# Substitutions in a minibinder against a bacterial Wzt C-terminal domain-containing protein

## Starting design

The starting design is a 70-residue minibinder that lays one β-strand along an exposed strand of its target, a bacterial Wzt C-terminal domain-containing protein. All structures and binding outcomes here are model predictions, and experiments might show otherwise.

Target sequence: MASSVSKETKQSKDLKLELLYTLFCDDVRLEVGNKLSLMGVFQNIMVQQLPVSLIKFAVVNHWQGEGEYLSEVRILTPDRKLPVVVSQPTRFEIASRGFADNISFFVNVTFPSAGEYWVQTLINSNLFDEQPLTITDGRESPPMGSSDVVH

Starting binder sequence: GIRELRATRPEFLARDPDLGNAARVAAQITVDREDGSQVTITIPALSRDEQEAFDLVDDLNREIIREILQ

Predicted starting complex, target first:
Amino acid sequence: MASSVSKETKQSKDLKLELLYTLFCDDVRLEVGNKLSLMGVFQNIMVQQLPVSLIKFAVVNHWQGEGEYLSEVRILTPDRKLPVVVSQPTRFEIASRGFADNISFFVNVTFPSAGEYWVQTLINSNLFDEQPLTITDGRESPPMGSSDVVH
Amino acid sequence: GIRELRATRPEFLARDPDLGNAARVAAQITVDREDGSQVTITIPALSRDEQEAFDLVDDLNREIIREILQ
């Protein structure tokens, strides 16, 4: 349901473009036979130190539709006031009723605090979709071994 | 298969010692596949140090991108 929020806006309803999913992962490989492998899919990251920098990850958008579009992916702070990182805008094209994938790699992205960051996908400079990426401070939650009790 | 591939600056795939500051130039790779689908890969501008760290973590991904570019 969240991936189709932009289809409920007036701008989204006028586009022949559907976002079927957005996933975050550590890496992406293009396989033989027109397939993609998404390695290390995540929605939440538990860290032992803040601020934290993630060495590398990808945001994958999977589209169906037709036309030419300009896409951009950005990650905003939890209050949505500041960008953490922004991809370069990229043009892509979908043949009639076809599919397309955008794979946006990010390197050395620093998250200053714990919270729900907002991974936004823009189409033609307008917000199309928004997904949370949660950074959790693992120092505030004891390890969940075989017991919650710590001596 | 790949029908057509276009790349503008895939610098983290090309370890060029003459491009010190050029590692900050983003690269975009467009792959048109034979089933009519398109894959677009956006690579951020990287410093030399960031490119080396990226290579260490992702040798296999570099092989895939190299295959796309060849």
């Amino acid at each position: 349901m969240a991936s189709s929020v932009s289809k409920e806006t007036k701008q989204s309803k006028d586009l022949k473009l559907e976002l079927l999913y957005t996933l975050f992962c550590d890496d992406v490989r293009l396989e033989v036979g027109n397939k993609l492998s998404l390695m290390g899919v995540f929605q939440n990251i538990m860290v032992q130190q803040l601020p934290v920098s993630l060495i590398k990850f990808a945001v994958v958008n999977h589209w169906q539709g037709e036309g030419e579009y300009l896409s951009e992916v950005r990650i905003l702070t939890p209050d949505r006031k500041l960008p953490v990182v922004v991809s370069q805008p990229t043009r892509f094209e979908i043949a009639s009723r076809g599919f397309a994938d955008n794979i946006s790699f990010f390197v050395n992205v620093t998250f200053p605090s714990a919270g729900e960051y907002w991974v936004q996908t823009l189409i033609n400079s307008n917000l199309f979709d928004e997904q949370p990426l949660t950074i959790t401070d693992g120092r505030e939650s004891p390890p969940m071994g075989s017991s919650d009790v710590v001596h | 298969g790949i029908r057509e591939l276009r790349a503008t600056r895939p610098e983290f795939l090309a370890r060029d010692p003459d491009l010190g500051n050029a590692a900050r130039v983003a690269a975009q790779i467009t792959v048109d596949r034979e089933d009519g689908s398109q894959v677009t890969i956006t690579i951020p501008a990287l410093s030399r140090d960031e490119q080396e760290a990226f290579d260490l973590v992702d040798d296999l991904n570099r092989e895939i991108i190299r295959e796309i570019l060849q």

Residues belong to the binder unless marked as the target's. In the pairing strand, Q38, T40 and T42 form backbone hydrogen bonds with target D101, I103 and F105, while V39, I41, P44 and L46 pack along the target from D101 to V107. Nearby, R33 makes a salt bridge with target D101, and the helix contacts target L30, K56 and N108. Each mutant is built from and compared with the parent sequence, meaning the best design up to that point.

## I64->M

Against the target, the I64->M form is predicted to perform on a par with the parent sequence. I64, in the helix, packs against target L30, whereas the more flexible methionine finds no lasting partner. V39 also loses target I103, and S37 gains target F99. The helix contact appears dispensable in this setting, and I64 stays.

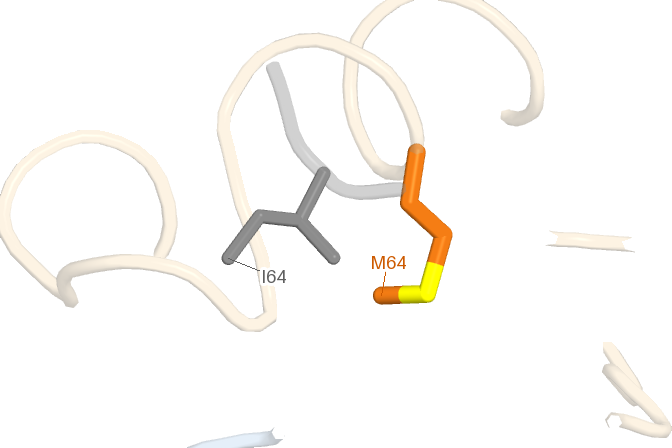
I64->M, with the old binder laid onto the new pose and no target residue near enough to draw; close-ups show old side chains in gray, new ones in orange and target residues in blue. Here and below, any dashes link polar atoms that lie close in one sampled model; the description keeps to bonds found in a majority of the models.

## F54->W

For F54->W, predicted binding holds. F54 rests against target K56, as aromatic rings often do with lysine. The larger tryptophan makes no persistent contact and the binder shifts, suggesting that this pairing is not essential. F54 is retained.

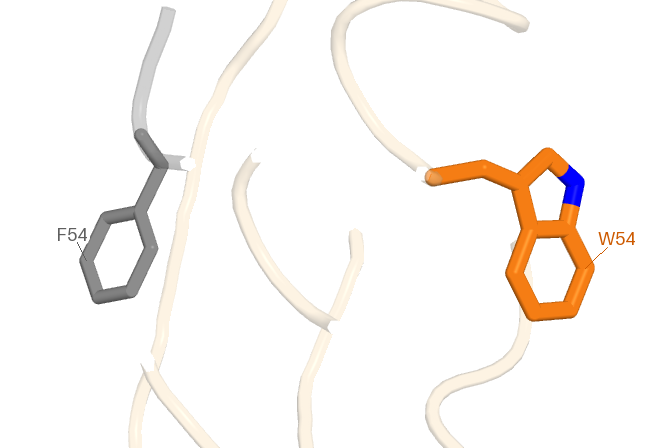
F54->W, with the old binder laid onto the new pose and no target residue in range.

## T42->S and N61->Q

By the model's reckoning, the mutant with T42->S and N61->Q binds about as well as the parent sequence. Serine lacks threonine's methyl group but keeps the hydrogen bond to target T90 and the backbone pairing with target I103 and F105. N61, in the helix, only grazes target V28 and R29, and glutamine makes no lasting contact. Neither substitution is adopted.

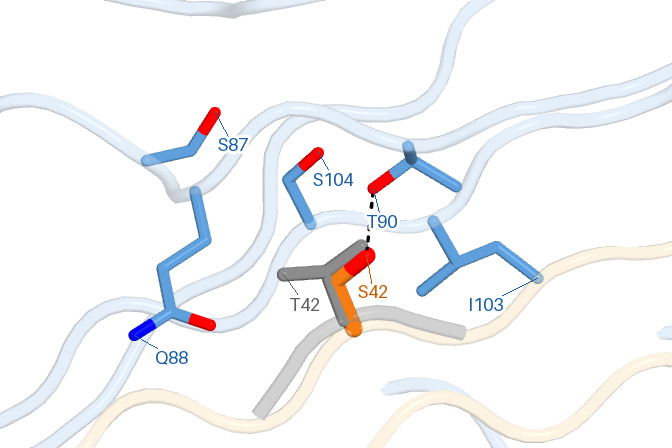
T42->S beside target S87, Q88, T90, I103 and S104.

## G1->T and V39->K

The form carrying G1->T and V39->K is predicted to perform worse than the parent sequence. The model cannot place it reliably, so its contacts are unknown. In the parent, the G1 backbone hydrogen-bonds to target N34, and V39 packs against target D101 and I103. A long, charged lysine may fit poorly beside the target isoleucine, even with an aspartate nearby, but G1->T could also contribute. Both are discarded.

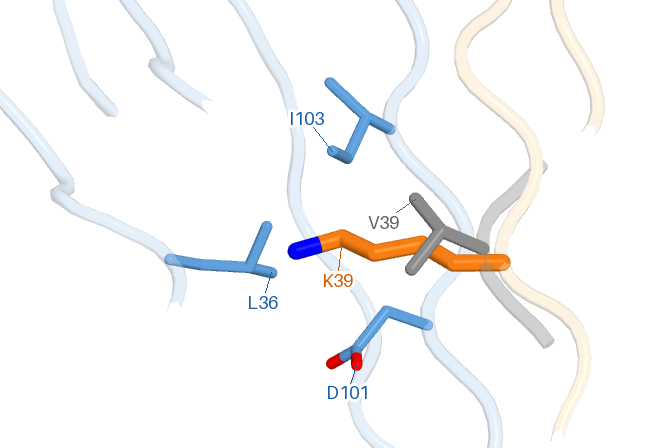
V39->K laid onto the parent's pose, with target L36, D101 and I103.

## E34->Q and F54->Y

With E34->Q and F54->Y, predicted binding worsens, and no dependable pose emerges. The first removes a charge from a loop residue that merely brushes target N34. The second adds a hydroxyl to the ring lying against target K56. The parent's contacts do not explain the decline, and the pair is dropped.

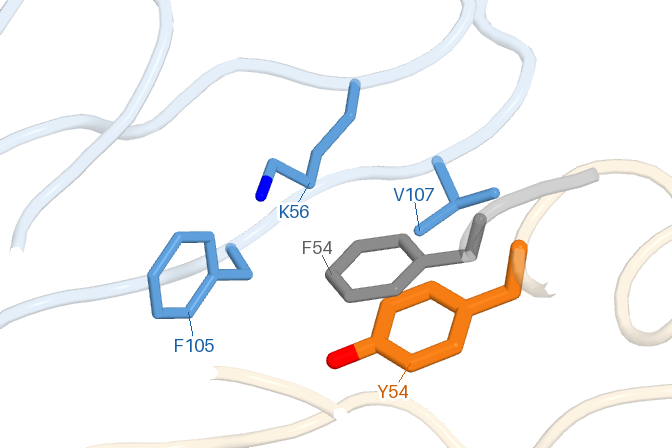
F54->Y with target K56, F105 and V107.

## R33->N and I41->L

The model rates the mutant with R33->N and I41->L a weaker binder than the parent sequence, and its placement is uncertain. R33 packs against target N34, hydrogen-bonds to its backbone and pairs with the negative charge of target D101. Asparagine is shorter and cannot form that salt bridge. Leucine remains hydrophobic but suits a strand less well than I41, which lies against target I103 and F105. Either change could be responsible, and neither is kept.

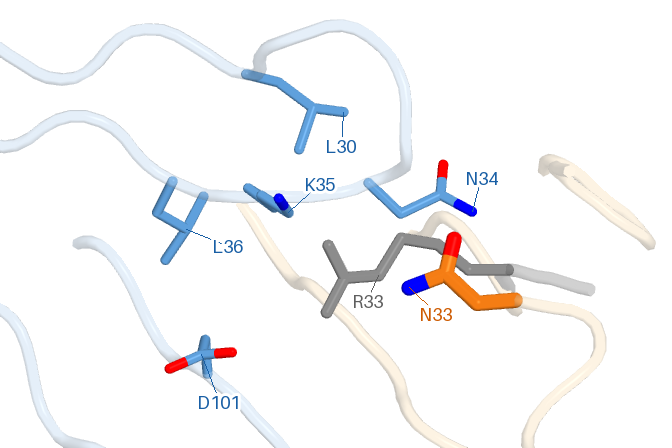
R33->N with target L30, N34, K35, L36 and D101.

## Q38->E and N61->Q

The form with Q38->E and N61->Q is expected to perform on a par with the parent sequence. Glutamate stops packing against target E93 but keeps the hydrogen bond to its backbone and the strand pairing with target D101. Q61 again has no steady partner. The pose shifts, bringing V31 and D32 to target N34 and S37 to target F99, which may offset the lost packing. The parent stands.

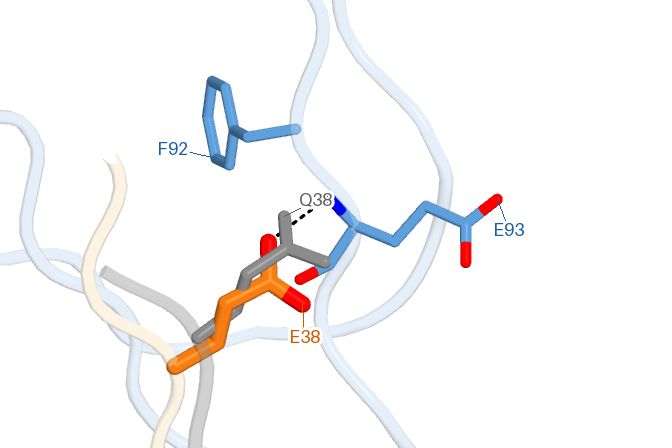
Q38->E beside target F92 and E93.

## V39->K and E50->I

When V39->K is combined with E50->I, predicted binding worsens, and the model settles on no clear pose. E50, in the helix, packs against and hydrogen-bonds to target N108, a bond the isoleucine side chain cannot make. A second decline with K39 adds to the suspicion that lysine is unsuitable there, although it is not tested alone. Both substitutions are set aside.

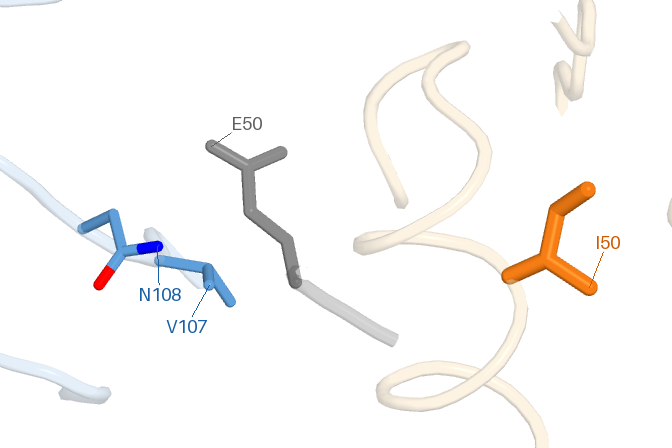
E50->I laid onto the parent's pose, with target V107 and N108.

## Q38->I and E50->V

By the model's reckoning, the mutant with Q38->I and E50->V binds more weakly than the parent sequence, with no reliable placement. Both replacements are nonpolar, so their side chains cannot reproduce the hydrogen bonds from Q38 to the target E93 backbone and from E50 to target N108. Lost polar contacts are a plausible cause, but the two effects cannot be separated. Neither is adopted.

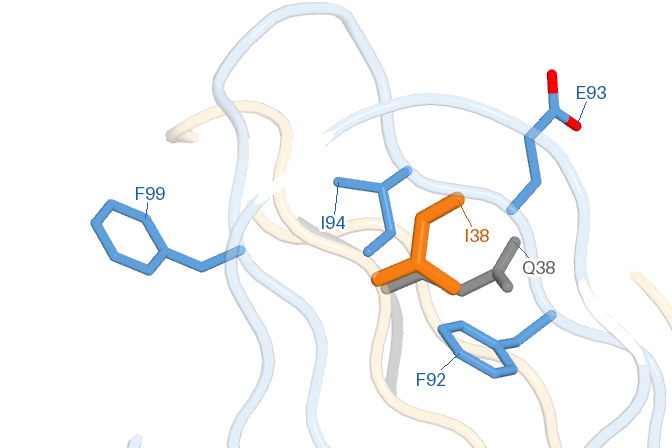
Q38->I with target F92, E93, I94 and F99.

## D35->S and F54->W

Against the target, the form with D35->S and F54->W is predicted to perform worse than the parent sequence. Its pose is unresolved. D35 lies against target N34 from the loop preceding the pairing strand. Because F54->W alone makes little difference, the decline probably involves D35->S, by itself or in combination. Aspartate often stabilizes turns and may help shape this one. The parent is unchanged.

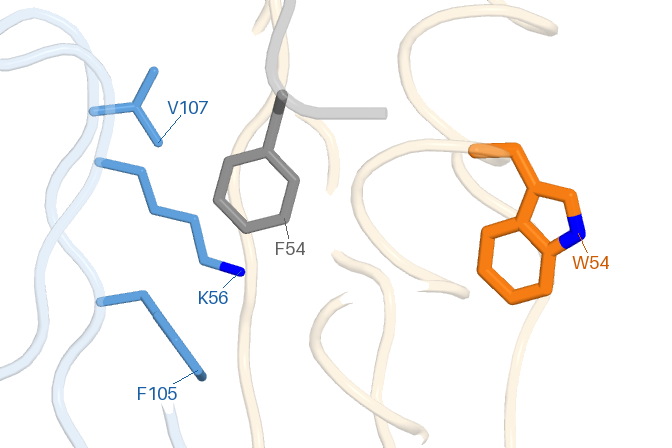
F54->W laid onto the parent's pose, with target K56, F105 and V107.

## D35->Q and F54->Y

For D35->Q with F54->Y, predicted binding worsens, again without a trustworthy pose. Glutamine puts a longer, neutral side chain where aspartate meets target N34, which fits a preference for D35. However, tyrosine at the position facing target K56 also appears in an earlier unfavorable pair, so the cause remains open. Both are discarded.

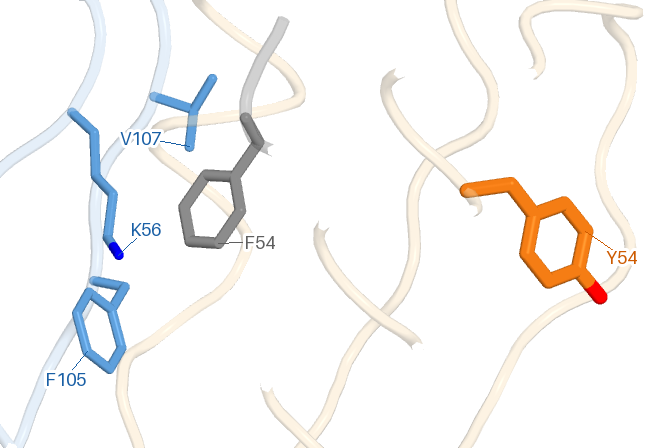
F54->Y laid onto the parent's pose, beside target K56, F105 and V107.

## L19->M and E67->Q

The model rates the mutant with L19->M and E67->Q a far stronger binder than the parent sequence. Neither original residue has a steady target contact. M19 now reaches from its loop to target V84, and Q67, in the helix, lightly touches target R29. The binder shifts: V39 gains target L30, L56 gains target V107, and P44 exchanges target F105 and V107 for target S87.

Flexible, nonpolar methionine plausibly extends the interface onto a hydrophobic patch, but neither substitution is tested alone. Both are carried forward in the new parent sequence.

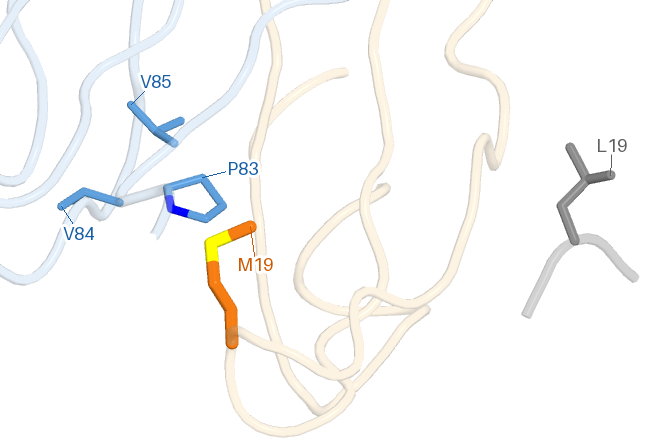
L19->M, with the old binder laid onto the new pose, beside target P83, V84 and V85.

## Q28->E

The Q28->E form is predicted to perform far worse than the parent sequence, and it cannot be placed with confidence. Q28, in a neighboring binder strand, packs against and hydrogen-bonds to target T90. Glutamate is nearly the same size but is charged and lacks the amide's hydrogen-bond donor. A negative charge may be costly to shield from water at this spot. Q28 stays.

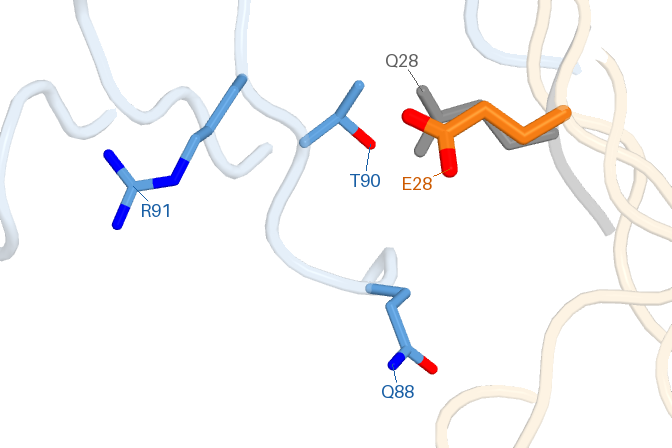
Q28->E with target Q88, T90 and R91.

## S37->T and T42->S

With S37->T and T42->S, predicted binding holds. Threonine's extra methyl turns a glancing contact with target F99 into packing, and L56 gains target N108. S42 gives up the packing against target Q88 and the hydrogen bond to target T90, but its backbone remains paired with target I103 and F105. Small gains and losses may cancel, and neither substitution is kept.

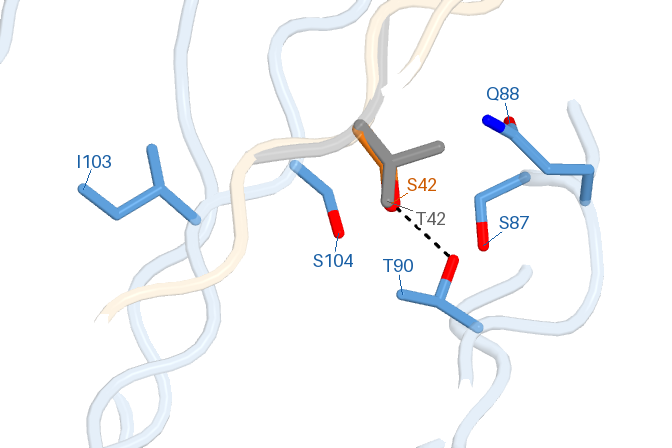
T42->S, from the mutant with S37->T, beside target S87, Q88, T90, I103 and S104.

## N21->G and T42->S

By the model's reckoning, the mutant with N21->G and T42->S binds about as well as the parent sequence. Position 21 has no lasting target contact in either form. S42 hydrogen-bonds to target Q88 instead of target T90, and the A27 backbone also bonds to target Q88. Strand pairing again survives, suggesting that it matters more than the side chain's particular partner. The parent stands.

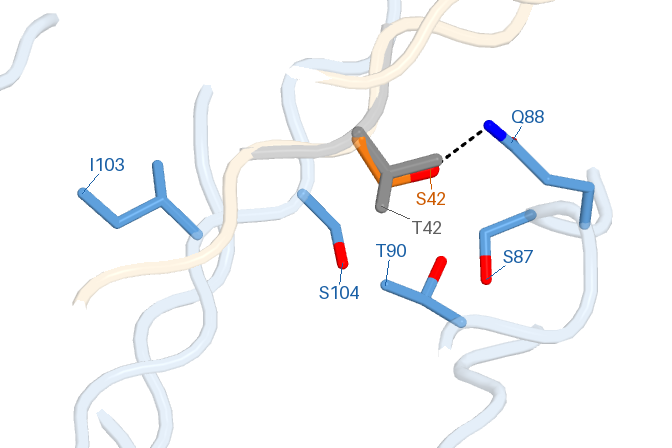
T42->S, from the mutant with N21->G, beside target S87, Q88, T90, I103 and S104.

## A14->G

Against the target, the A14->G form is predicted to perform far worse than the parent sequence. Neither residue at this strand position makes a steady target contact, so the effect appears indirect. V31 and V39 lose target L30, P44 leaves target S87 for target F105 and V107, and L46 regains target V107. Glycine may loosen the fold that positions these residues, since several contacts revert to those of the starting design. A14 is retained.

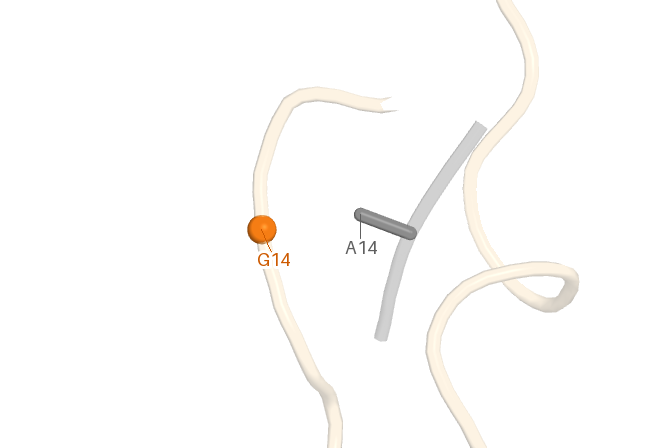
A14->G, with the old binder laid onto the new pose and no target residue close enough to draw.

## V31->R and I68->E

For V31->R with I68->E, predicted binding worsens sharply. V31, in a strand, and I68, in the helix, both pack against target L30. R31 lies against target N34 instead, and E68 has no lasting partner. The pose shifts, and despite some new contacts, M19 loses target V84, D35 loses target N34, and Q38 loses its bond to the target E93 backbone. Charged side chains probably make poor cover for the target leucine, though their separate effects are unknown. Both are dropped.

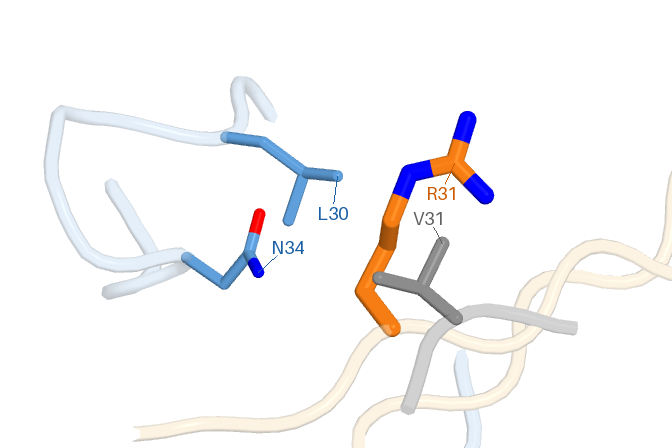
V31->R with target L30 and N34.

## V39->A

The model rates the V39->A mutant a far weaker binder than the parent sequence. Valine spans target L30, D101 and I103, whereas the smaller alanine packs only against target L36. The binder shifts and gains contacts around target G33 and N34, but M19 leaves target V84, and the hydrogen bonds from Q28 to target T90 and R33 to target N34 disappear. Together with the lysine mutants, this suggests that the site needs a nonpolar side chain of adequate bulk. V39 stays.

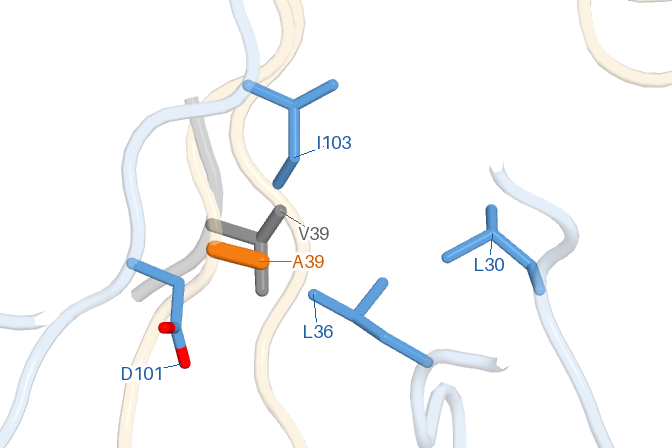
V39->A with target L30, L36, D101 and I103.

## P44->H

The P44->H form is predicted to perform better than the parent sequence. Histidine keeps proline's packing against target S87 and F106, adds a hydrogen bond to the target Q88 backbone, and pairs its own backbone with target F105 and V107. Proline has no backbone NH to donate, so replacing it probably lets the strand pairing run farther.

D18, M19 and I43 also gain target P83, V85 and F105, respectively. Q28 loses its hydrogen bond to target T90, and T40 its packing there, so that bond alone is unlikely to explain the Q28->E result. The substitution is carried forward.

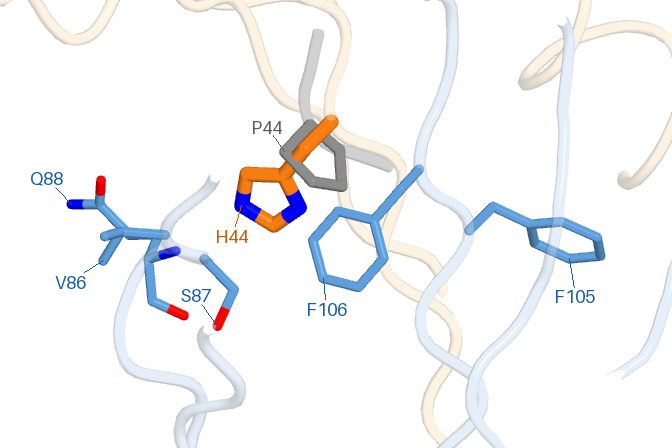
P44->H with target V86, S87, Q88, F105 and F106.

## Final design

The best design overall carries L19->M, P44->H and E67->Q. It is predicted to bind far better than the starting design, and its interface is modelled with confidence.

Final binder sequence: GIRELRATRPEFLARDPDMGNAARVAAQITVDREDGSQVTITIHALSRDEQEAFDLVDDLNREIIRQILQ

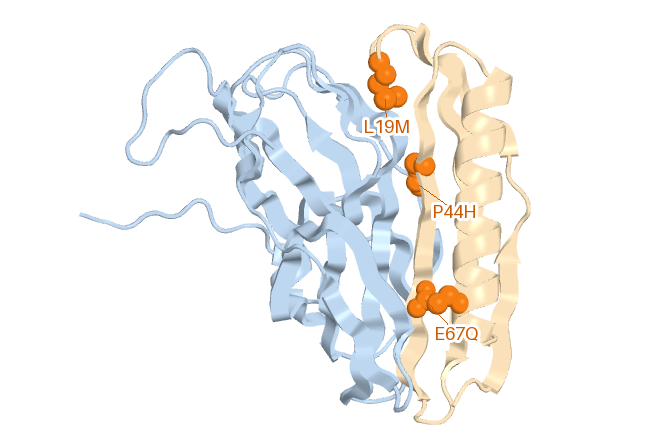
The final complex, with the target in pale blue, the binder in pale orange and side chains that differ from the start as orange spheres.

## What the target favors

The predictions favor a binder strand that pairs continuously with target D101 through V107, using positions 38, 40, 42, 44 and 46. Histidine suits position 44 better than proline, offering both a backbone donor and a polar ring, while position 42 accepts threonine or serine.

Nonpolar side chains support this pairing. V31, V39 and I68 cover target L30, and I41 and I43 lie against target F105, with V39 and I41 also covering target I103. M19 extends the interface across target P83 to V86, although its benefit is seen only together with Q67. Among polar contacts, the models favor neutral Q28 at target T90, and are consistent with keeping R33 and D35 around target N34 and D101, and a hydrogen-bonding side chain at position 38.

The clearest changes to avoid are shrinking V39, placing a negative charge at position 28, introducing charges together at positions 31 and 68, and putting glycine at position 14, which matters without a steady target contact of its own.